User: The target is an aminotransferase class I/class II large domain-containing protein from leotiomyceta.

Target sequence: MDGADGHPMLSPTSTLALRIKAQKTLQQSARTPATFYRNLEEALEVRRASSIFYAVVQNDWKTGDVVDFCSNDHGIQTLSTGSGGSRLMDGNYPYIEQVEREIAAFHGAEAGLILSSGFDANLAVWSAIPRPGDVILYDSLVHASTHEGMERSLAMQKIEFQHNNVNSFRSALVLILESQPQIKQGRRSVLVAVESVYSVDDDVCPLQDLVDVAEEMFHDRGNIQFVIDEAHSTGIIGPKGGGLVCQLGLEKDIAVRVHTYGKAMGSSGAIILGNNTLRSVLANLSRTTIFTTAPSFPSVTAIRARYSLLNTSHGEKVSSLKPSHTHSAEIERRHRRKNVSNTWHGTSSKK

Starting minibinder: MKVYIYFLGEYLVDVSPSKKKIKKIAKEEEKNLKKLEKLKKERKNFTFDSKRWISKIFVIEDLEAEFEDNPELLEEAIKELKK

Modelled complex:
Amino acid sequence: MDGADGHPMLSPTSTLALRIKAQKTLQQSARTPATFYRNLEEALEVRRASSIFYAVVQNDWKTGDVVDFCSNDHGIQTLSTGSGGSRLMDGNYPYIEQVEREIAAFHGAEAGLILSSGFDANLAVWSAIPRPGDVILYDSLVHASTHEGMERSLAMQKIEFQHNNVNSFRSALVLILESQPQIKQGRRSVLVAVESVYSVDDDVCPLQDLVDVAEEMFHDRGNIQFVIDEAHSTGIIGPKGGGLVCQLGLEKDIAVRVHTYGKAMGSSGAIILGNNTLRSVLANLSRTTIFTTAPSFPSVTAIRARYSLLNTSHGEKVSSLKPSHTHSAEIERRHRRKNVSNTWHGTSSKK
Amino acid sequence: MKVYIYFLGEYLVDVSPSKKKIKKIAKEEEKNLKKLEKLKKERKNFTFDSKRWISKIFVIEDLEAEFEDNPELLEEAIKELKK
Repeated sequence: MDGADGHPMLSPTSTLALRIKAQKTLQQSARTPATFYRNLEEALEVRRASSIFYAVVQNDWKTGDVVDFCSNDHGIQTLSTGSGGSRLMDGNYPYIEQVEREIAAFHGAEAGLILSSGFDANLAVWSAIPRPGDVILYDSLVHASTHEGMERSLAMQKIEFQHNNVNSFRSALVLILESQPQIKQGRRSVLVAVESVYSVDDDVCPLQDLVDVAEEMFHDRGNIQFVIDEAHSTGIIGPKGGGLVCQLGLEKDIAVRVHTYGKAMGSSGAIILGNNTLRSVLANLSRTTIFTTAPSFPSVTAIRARYSLLNTSHGEKVSSLKPSHTHSAEIERRHRRKNVSNTWHGTSSKK
Repeated sequence: MKVYIYFLGEYLVDVSPSKKKIKKIAKEEEKNLKKLEKLKKERKNFTFDSKRWISKIFVIEDLEAEFEDNPELLEEAIKELKK
């Protein structure tokens, strides 16, 4: 079993040493990020220090045994092949990164990471992003891939709220604050799992209302973040088909978005959107916990081509889009946040 | 210097030279772990794996000896512990 940062379990003394090193590095920063991002940055610094330490102890003397890597777990986990922060080993890496930047810009996100499928994206997010002591609060109808990712997560607790029920969501947050000292003190985060449109009943997440409740209850702490799966809204709703988050103008309020291309976009693959810290965590931590095929050049090119179509075709169709009962009843934007805070806190987008 | 480290599972919750401070934190968390077990039994779709979140206090008898090979790290650790 891997430890809190995806490394082998460490002694208490080594854990303290790595935490002190990570905190020293982070204290040299002039900024104070929200708890969620600070904890992710700490995990990255601990991994960097641990990978150097692990490489010195576990050096390449085991690469001679890699001949057996075709057997399941042994060959995949070597430090020489997958752990050191390097992902630049094939000729398509600069191209993939360029496409990721283009897609991130399209959706109003800082960064993106392309994966082979929406399933793999949800698994990567939920297996890597929760830090030890975090709490997951999820809608009862989240997709099976989200459940599978949450089962592999480092979260301390997973709590369901009733489907699209804002009062149930609020009650669960009260329970969390009453039962989780690390959350109440702002040291760990609540991560909310929702979908923009749910495939089972075709209804739309009341995302604005959920964000409003979270802001009301957590504005002083800033330790609640939203993770939204937009698989069923990609290419369908929002400006140029950009999704529910874009439709509502909540790009700065949502920490993680997953867009999937195998549905309305008629392609394969997915992208995880967030900031640069999130992308670094996913690139460095999630790949040690999932066995996914890296996206191929043709699949990335197909995704890029679909976005070119969205930029031209959907822009022309947006003014003629007829609201469905479900879409119009649930998507109405709330523009009461014209005086949005200038902080970069994902949950602190308050006026 | 003698130092107490409180772990909740693999998570380092707090570290202090004060045994009293660390025991207070541990007692508070153990009370909340019991509350979580009760809630797990009372609520459907409430997940808490008590086997993963074990409360433990670890003691470093001599911090200076433990970090003797890295004086800069020792200095930083002492600075953090005095906050």

Every structure here is predicted, and every outcome is computed from those structures rather than measured.

What does the binder replacement N45R do?

Reply: N45R ranks about level with the starting design, which remains the template, the best design so far. The binder's N45 lies in a loop and hydrogen bonds to target E160. Arginine makes a salt bridge with that glutamate instead, while binder T47 stops resting against target K158. The opposite charges suit each other, but bring no net gain.

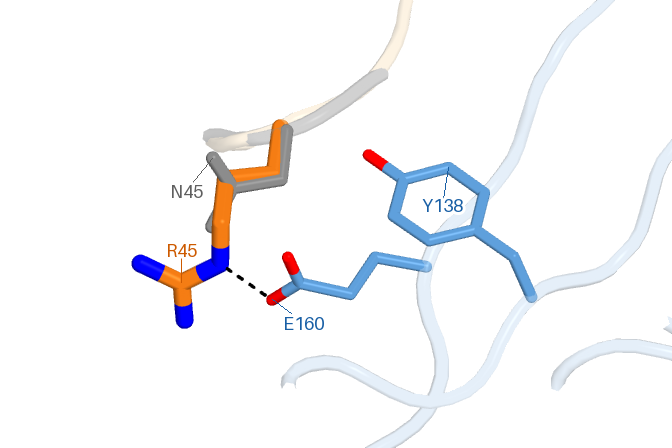
N45R beside target Y138 and E160, with the old side chain in gray, the new one in orange and target residues in blue. The close-ups each come from a single predicted structure, whose polar contacts are dashed; the discussion ignores those that don't recur across predictions.

User: What about F7W, in the binder's first strand?

Reply: This mutant ranks lower, so F7 stays. The phenylalanine sits against P12 and T15 on a target helix. With tryptophan, the prediction settles on no reliable arrangement, leaving the new contacts unknown. The larger double ring may not fit the space.

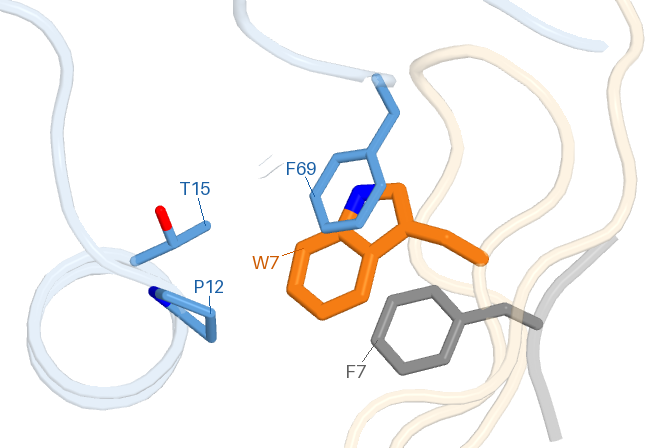
F7W with target P12, T15 and F69.

User: And L36I, in the first helix?

Reply: L36I leaves the ranking essentially unchanged and is not kept. The leucine only grazes target M156, Q157, S179 and Q180. Isoleucine, which branches nearer the backbone, makes firmer contact with Q157, but binder Y11 loses its hydrogen bond and packing with target R188. The gain and loss may cancel.

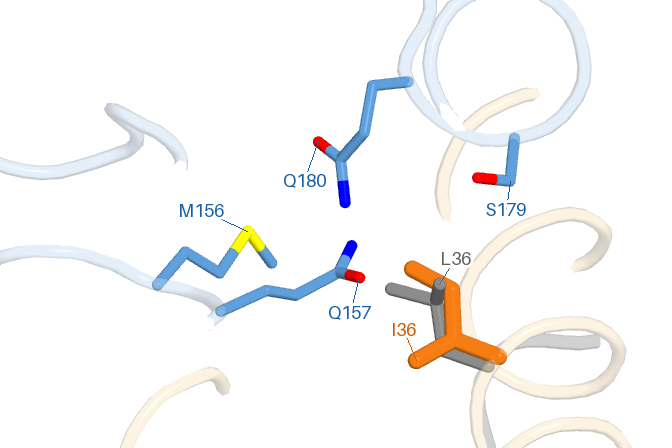
L36I among target M156, Q157, S179 and Q180.

User: How does the charge reversal R52E fare?

Reply: It ranks far lower, and the template keeps R52. From a binder loop, this arginine hydrogen bonds to the backbone of target S153 and lies against L154. The mutant cannot be placed on the target with confidence. Glutamate cannot donate a hydrogen bond to a backbone carbonyl as arginine can, which, together with the reversed charge, may account for the drop.

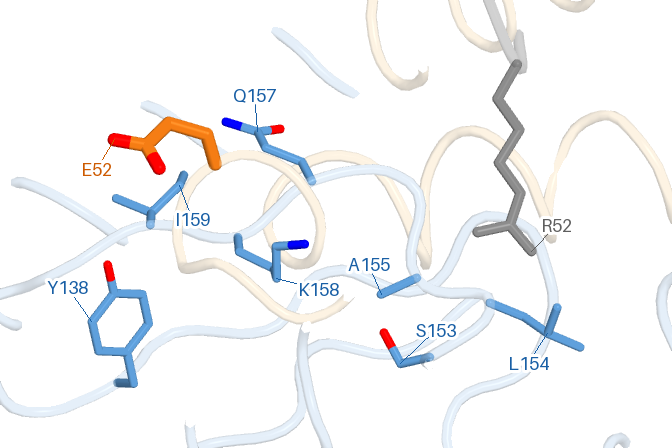
R52E overlaid on the template's pose, with target residues including S153, L154 and A155.

User: What happens with L73I, in the third helix?

Reply: The ranking holds steady, so L73 remains. Leucine touches target A17, I20 and K21, whereas isoleucine keeps only A17. This spot seems to tolerate a hydrophobic side chain of a different shape, even one that covers less of the target helix.

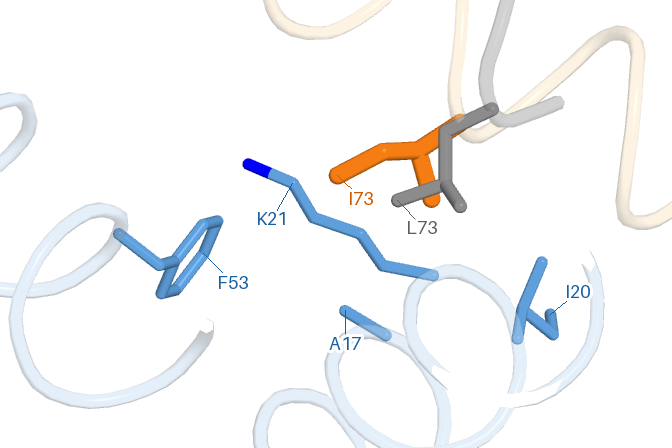
L73I near target A17, I20 and K21.

User: How about N70G, in the loop before that helix?

Reply: N70G ranks lower and is dropped. The asparagine has no consistent contact with the target, and the mutant's placement is uncertain, so contacts do not explain the result. Glycine allows more backbone motion and might loosen the link between the binder's second and third helices.

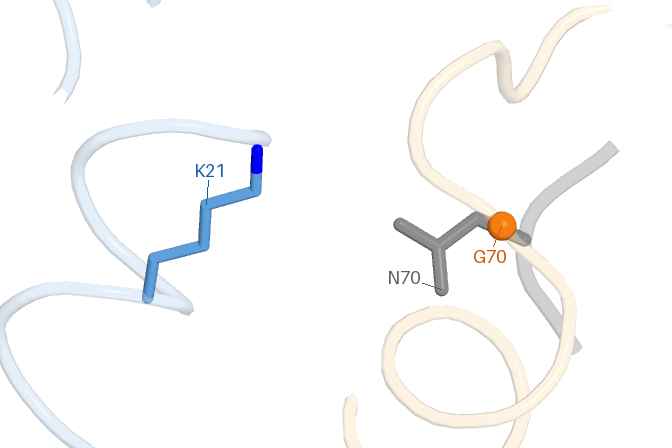
N70G superimposed on the template's pose, with target K21.

User: What does F58Y do in the third strand?

Reply: It ranks on a par with the template, which keeps F58. Either ring rests on target P12. Aromatic faces pack well against proline, and tyrosine's added hydroxyl finds no steady partner on the target.

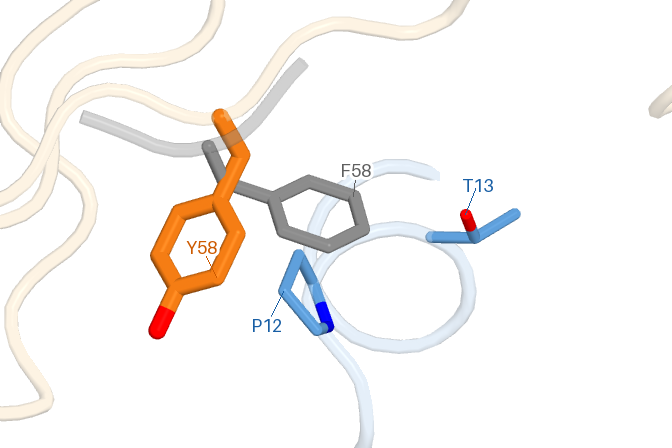
F58Y next to target P12 and T13.

User: Back at binder position 45, what about N45D?

Reply: N45D makes no real difference to the ranking, and N45 stays. Aspartate still touches target E160, but a hydrogen bond between their backbones replaces the one asparagine makes. Binder Y11 gains contact with target G133, while binder E10 and R43 lose touch with target M9 and L175, respectively. Since neutral, positive and negative residues rank alike, charge appears to matter little here.

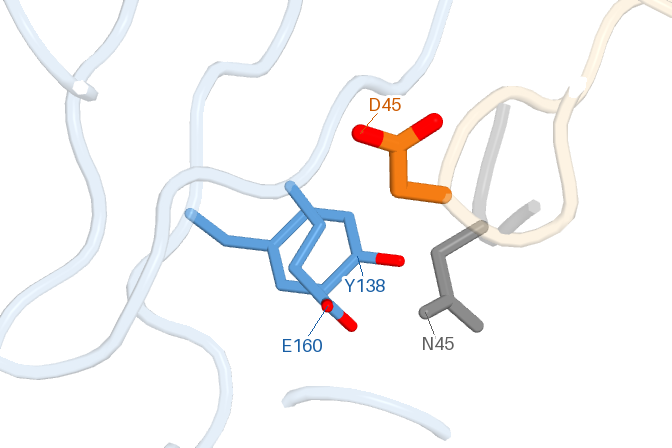
N45D with target Y138 and E160.

User: And the loop replacement W53M?

Reply: That mutant ranks lower, so W53 is retained. Tryptophan lies against target P132 and M156, a nonpolar patch formed by loops. The methionine mutant gives no trustworthy model of the complex. A slim, flexible chain is probably a poor substitute for a broad, rigid ring on this patch.

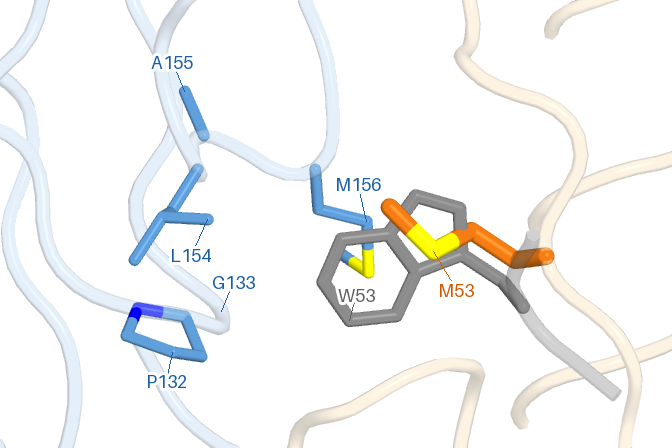
W53M with target P132, M156 and their neighbors.

User: How does R43K compare?

Reply: It ranks about the same and is not carried forward. The binder's loop arginine leans on target L175, while lysine makes no lasting contact with the target. That suggests this contact contributes little.

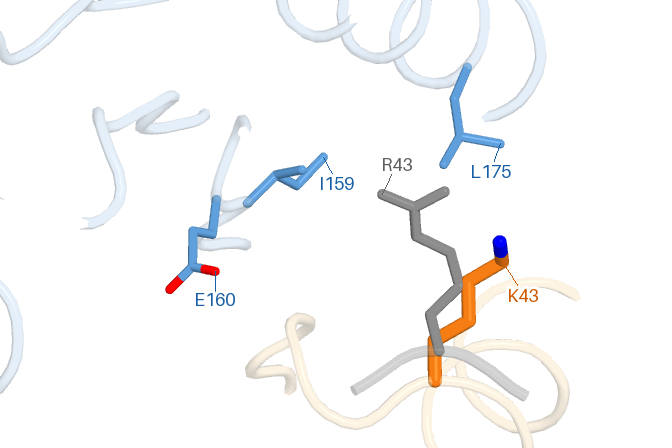
R43K near target I159, E160 and L175.

User: What about N32S, in the first helix?

Reply: N32S ranks higher and becomes the template. Asparagine rests against target P181; serine keeps that contact and adds a hydrogen bond to the backbone of target S179. Along the same binder helix, E29 gains a salt bridge with target R188, L33 meets target M156, and L36 meets target Q180, although binder Y11 loses its hold on R188. The smaller side chain plausibly lets the helix sit more snugly while putting a hydroxyl within reach of the target backbone.

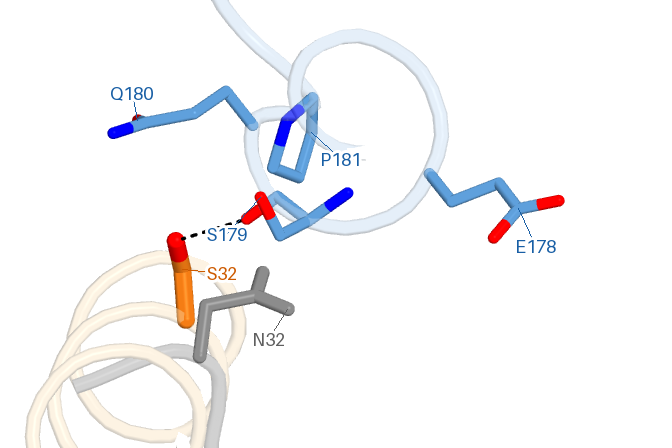
N32S beside target E178, S179, Q180 and P181.

User: With S32 in place, what does E76N do?

Reply: The ranking barely moves, so the template stands. In it, E76 on the binder's third helix lies against target K24. The shorter, neutral asparagine only brushes target I20 and K24, apparently at little cost.

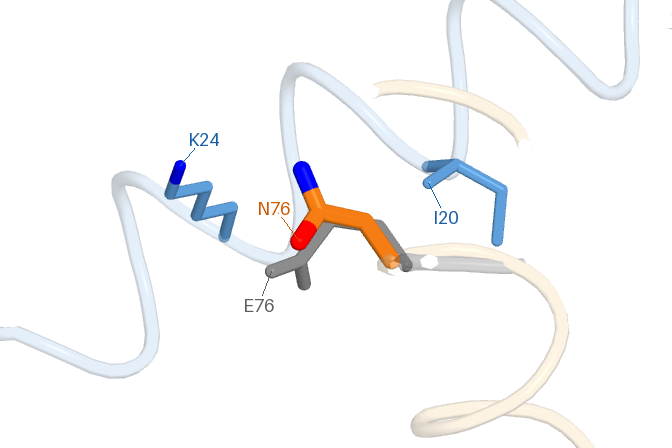
E76N with target I20 and K24.

User: And a positive charge there, E76K?

Reply: E76K also ranks level with the template and is set aside. Lysine touches target K24 as glutamate does, now bringing like charges together. Any repulsion seems minor, perhaps because both lysines are flexible and water screens their charges.

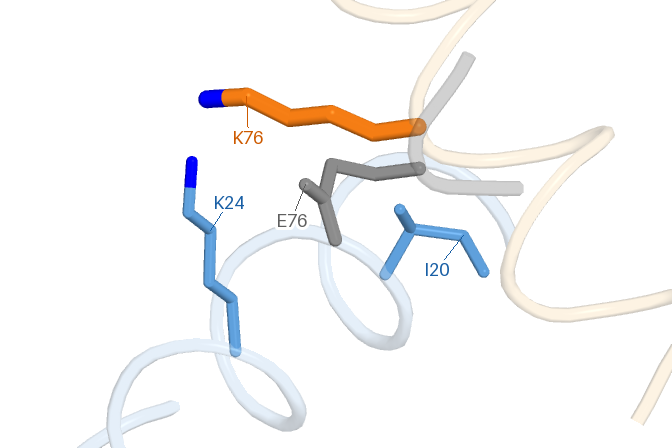
E76K alongside target I20 and K24.

User: What comes of W53L?

Reply: W53L ranks far lower, so tryptophan stays. In this template it spans target P132, L154 and M156, whereas leucine reaches only M156. The binder's first helix also loses the hydrogen bond from S32 to target S179, and the packing of L33 and L36 on target M156 and Q180.

Binder F46 picks up target S171 and A172, and binder T47 pairs its backbone with that of target E160, but these gains do not compensate. Taken with W53M, this suggests that hydrophobicity alone is insufficient, and that the large ring helps seat the surrounding interface.

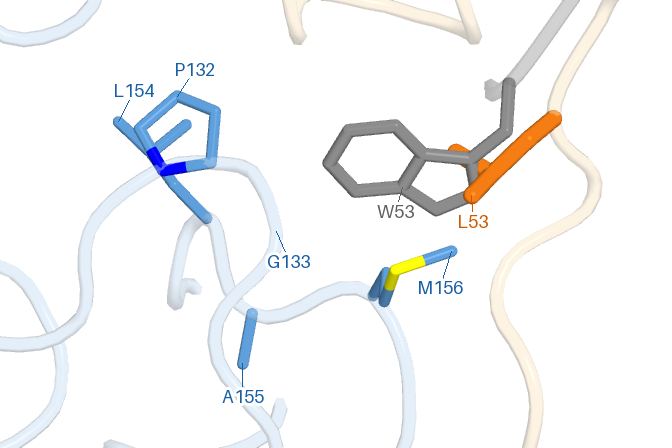
W53L among target P132, G133, L154, A155 and M156.

User: How does E76R turn out?

Reply: It roughly ties with the template, and E76 remains. Arginine gives up the glutamate's packing on target K24 and merely skims I20 and K21. As with asparagine and lysine, the result points to a position that tolerates varied polar side chains.

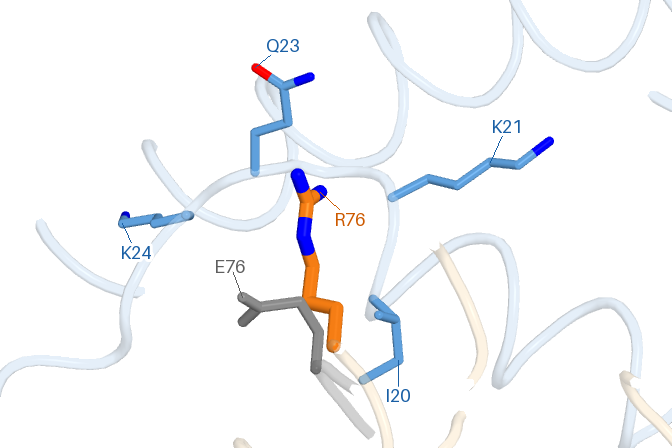
E76R near target I20, K21, Q23 and K24.

User: What about I54P, in the binder loop next to W53?

Reply: This mutant ranks higher, so the template now carries N32S/I54P. Neither isoleucine nor proline makes steady contact with the target, and the differences appear elsewhere. Binder Y11 gains hydrogen bonds to target Q182 and R188 and packs against Q182. Meanwhile, binder E29 loses its salt bridge with target R188, and binder L33 and R52 no longer rest on target M156 and L154, respectively.

These mixed changes do not settle the cause. Proline restricts the backbone, so it may hold the loop in a shape that suits the target.

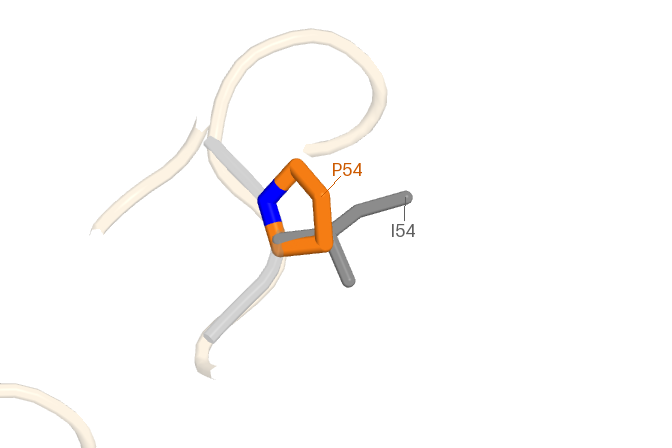
I54P, with no target residue close enough to be drawn.

User: And E29Q, in the first helix?

Reply: E29Q ranks higher and joins the template. Glutamate touches target P181 and hydrogen bonds to Q182; glutamine keeps only the bond to Q182. With no contact added, the reason is unclear. A neutral amide can both donate and accept hydrogen bonds, and may cost less than a charged carboxylate to draw out of water at this site.

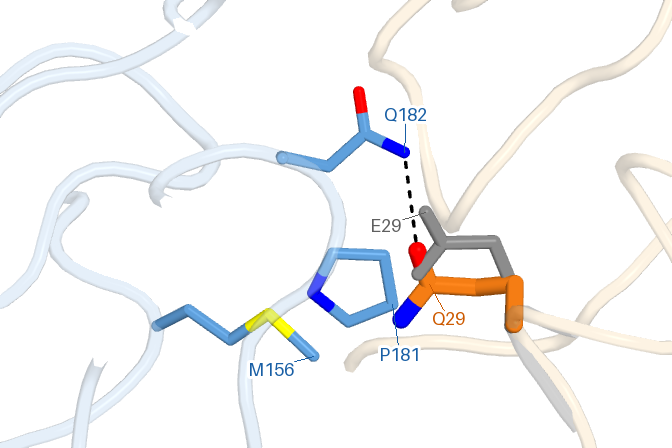
E29Q with target M156, P181 and Q182.

User: Which design is best overall?

Reply: N32S/I54P/E29Q is best. It ranks far higher than the starting design, and its interface is predicted with confidence.

Final sequence: MKVYIYFLGEYLVDVSPSKKKIKKIAKEQEKSLKKLEKLKKERKNFTFDSKRWPSKIFVIEDLEAEFEDNPELLEEAIKELKK

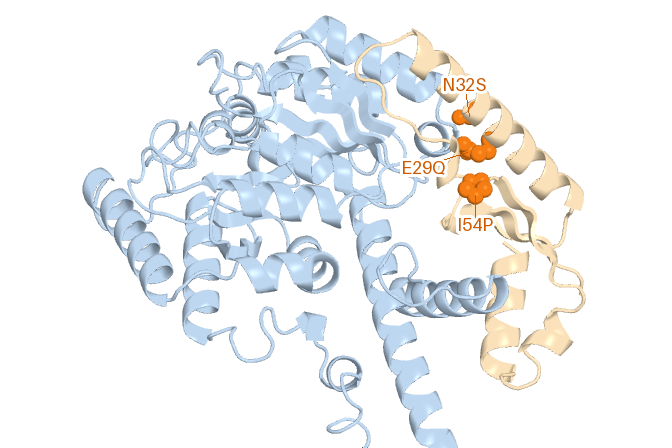
The whole final complex, with the target in pale blue, the binder in pale orange and the side chains that differ from the start as orange spheres.

User: What does this target want from a binder?

Reply: The predictions favor nonpolar cover along the target helix from P12 to K21, supplied by binder I5, F7, L12, V15, F58, I60, F67 and L73. Phenylalanine is preferred to tryptophan at binder position 7, while 58 accepts tyrosine and 73 accepts isoleucine. The target patch at P132 and M156 favors a broad ring at binder position 53, with binder L8, Y11 and F48 also covering it. Alongside, the backbones of binder N45 and T47 pair with the target strand at E160 and K158.

Around target S179 to R188, the predictions favor neutral hydrogen-bonding groups on the binder: a small serine at 32 for the S179 backbone and glutamine at 29 for Q182, accompanied by Y11, which reaches Q182 and R188. Proline is favored at binder position 54, possibly for loop shape.

The binder replacements to avoid are methionine or leucine at 53, tryptophan at 7, glycine at 70 and glutamate at 52, although R52 shows no steady target contact in the final model. The polar replacements at binder positions 43, 45 and 76 leave predicted binding about the same, even when one adds a salt bridge.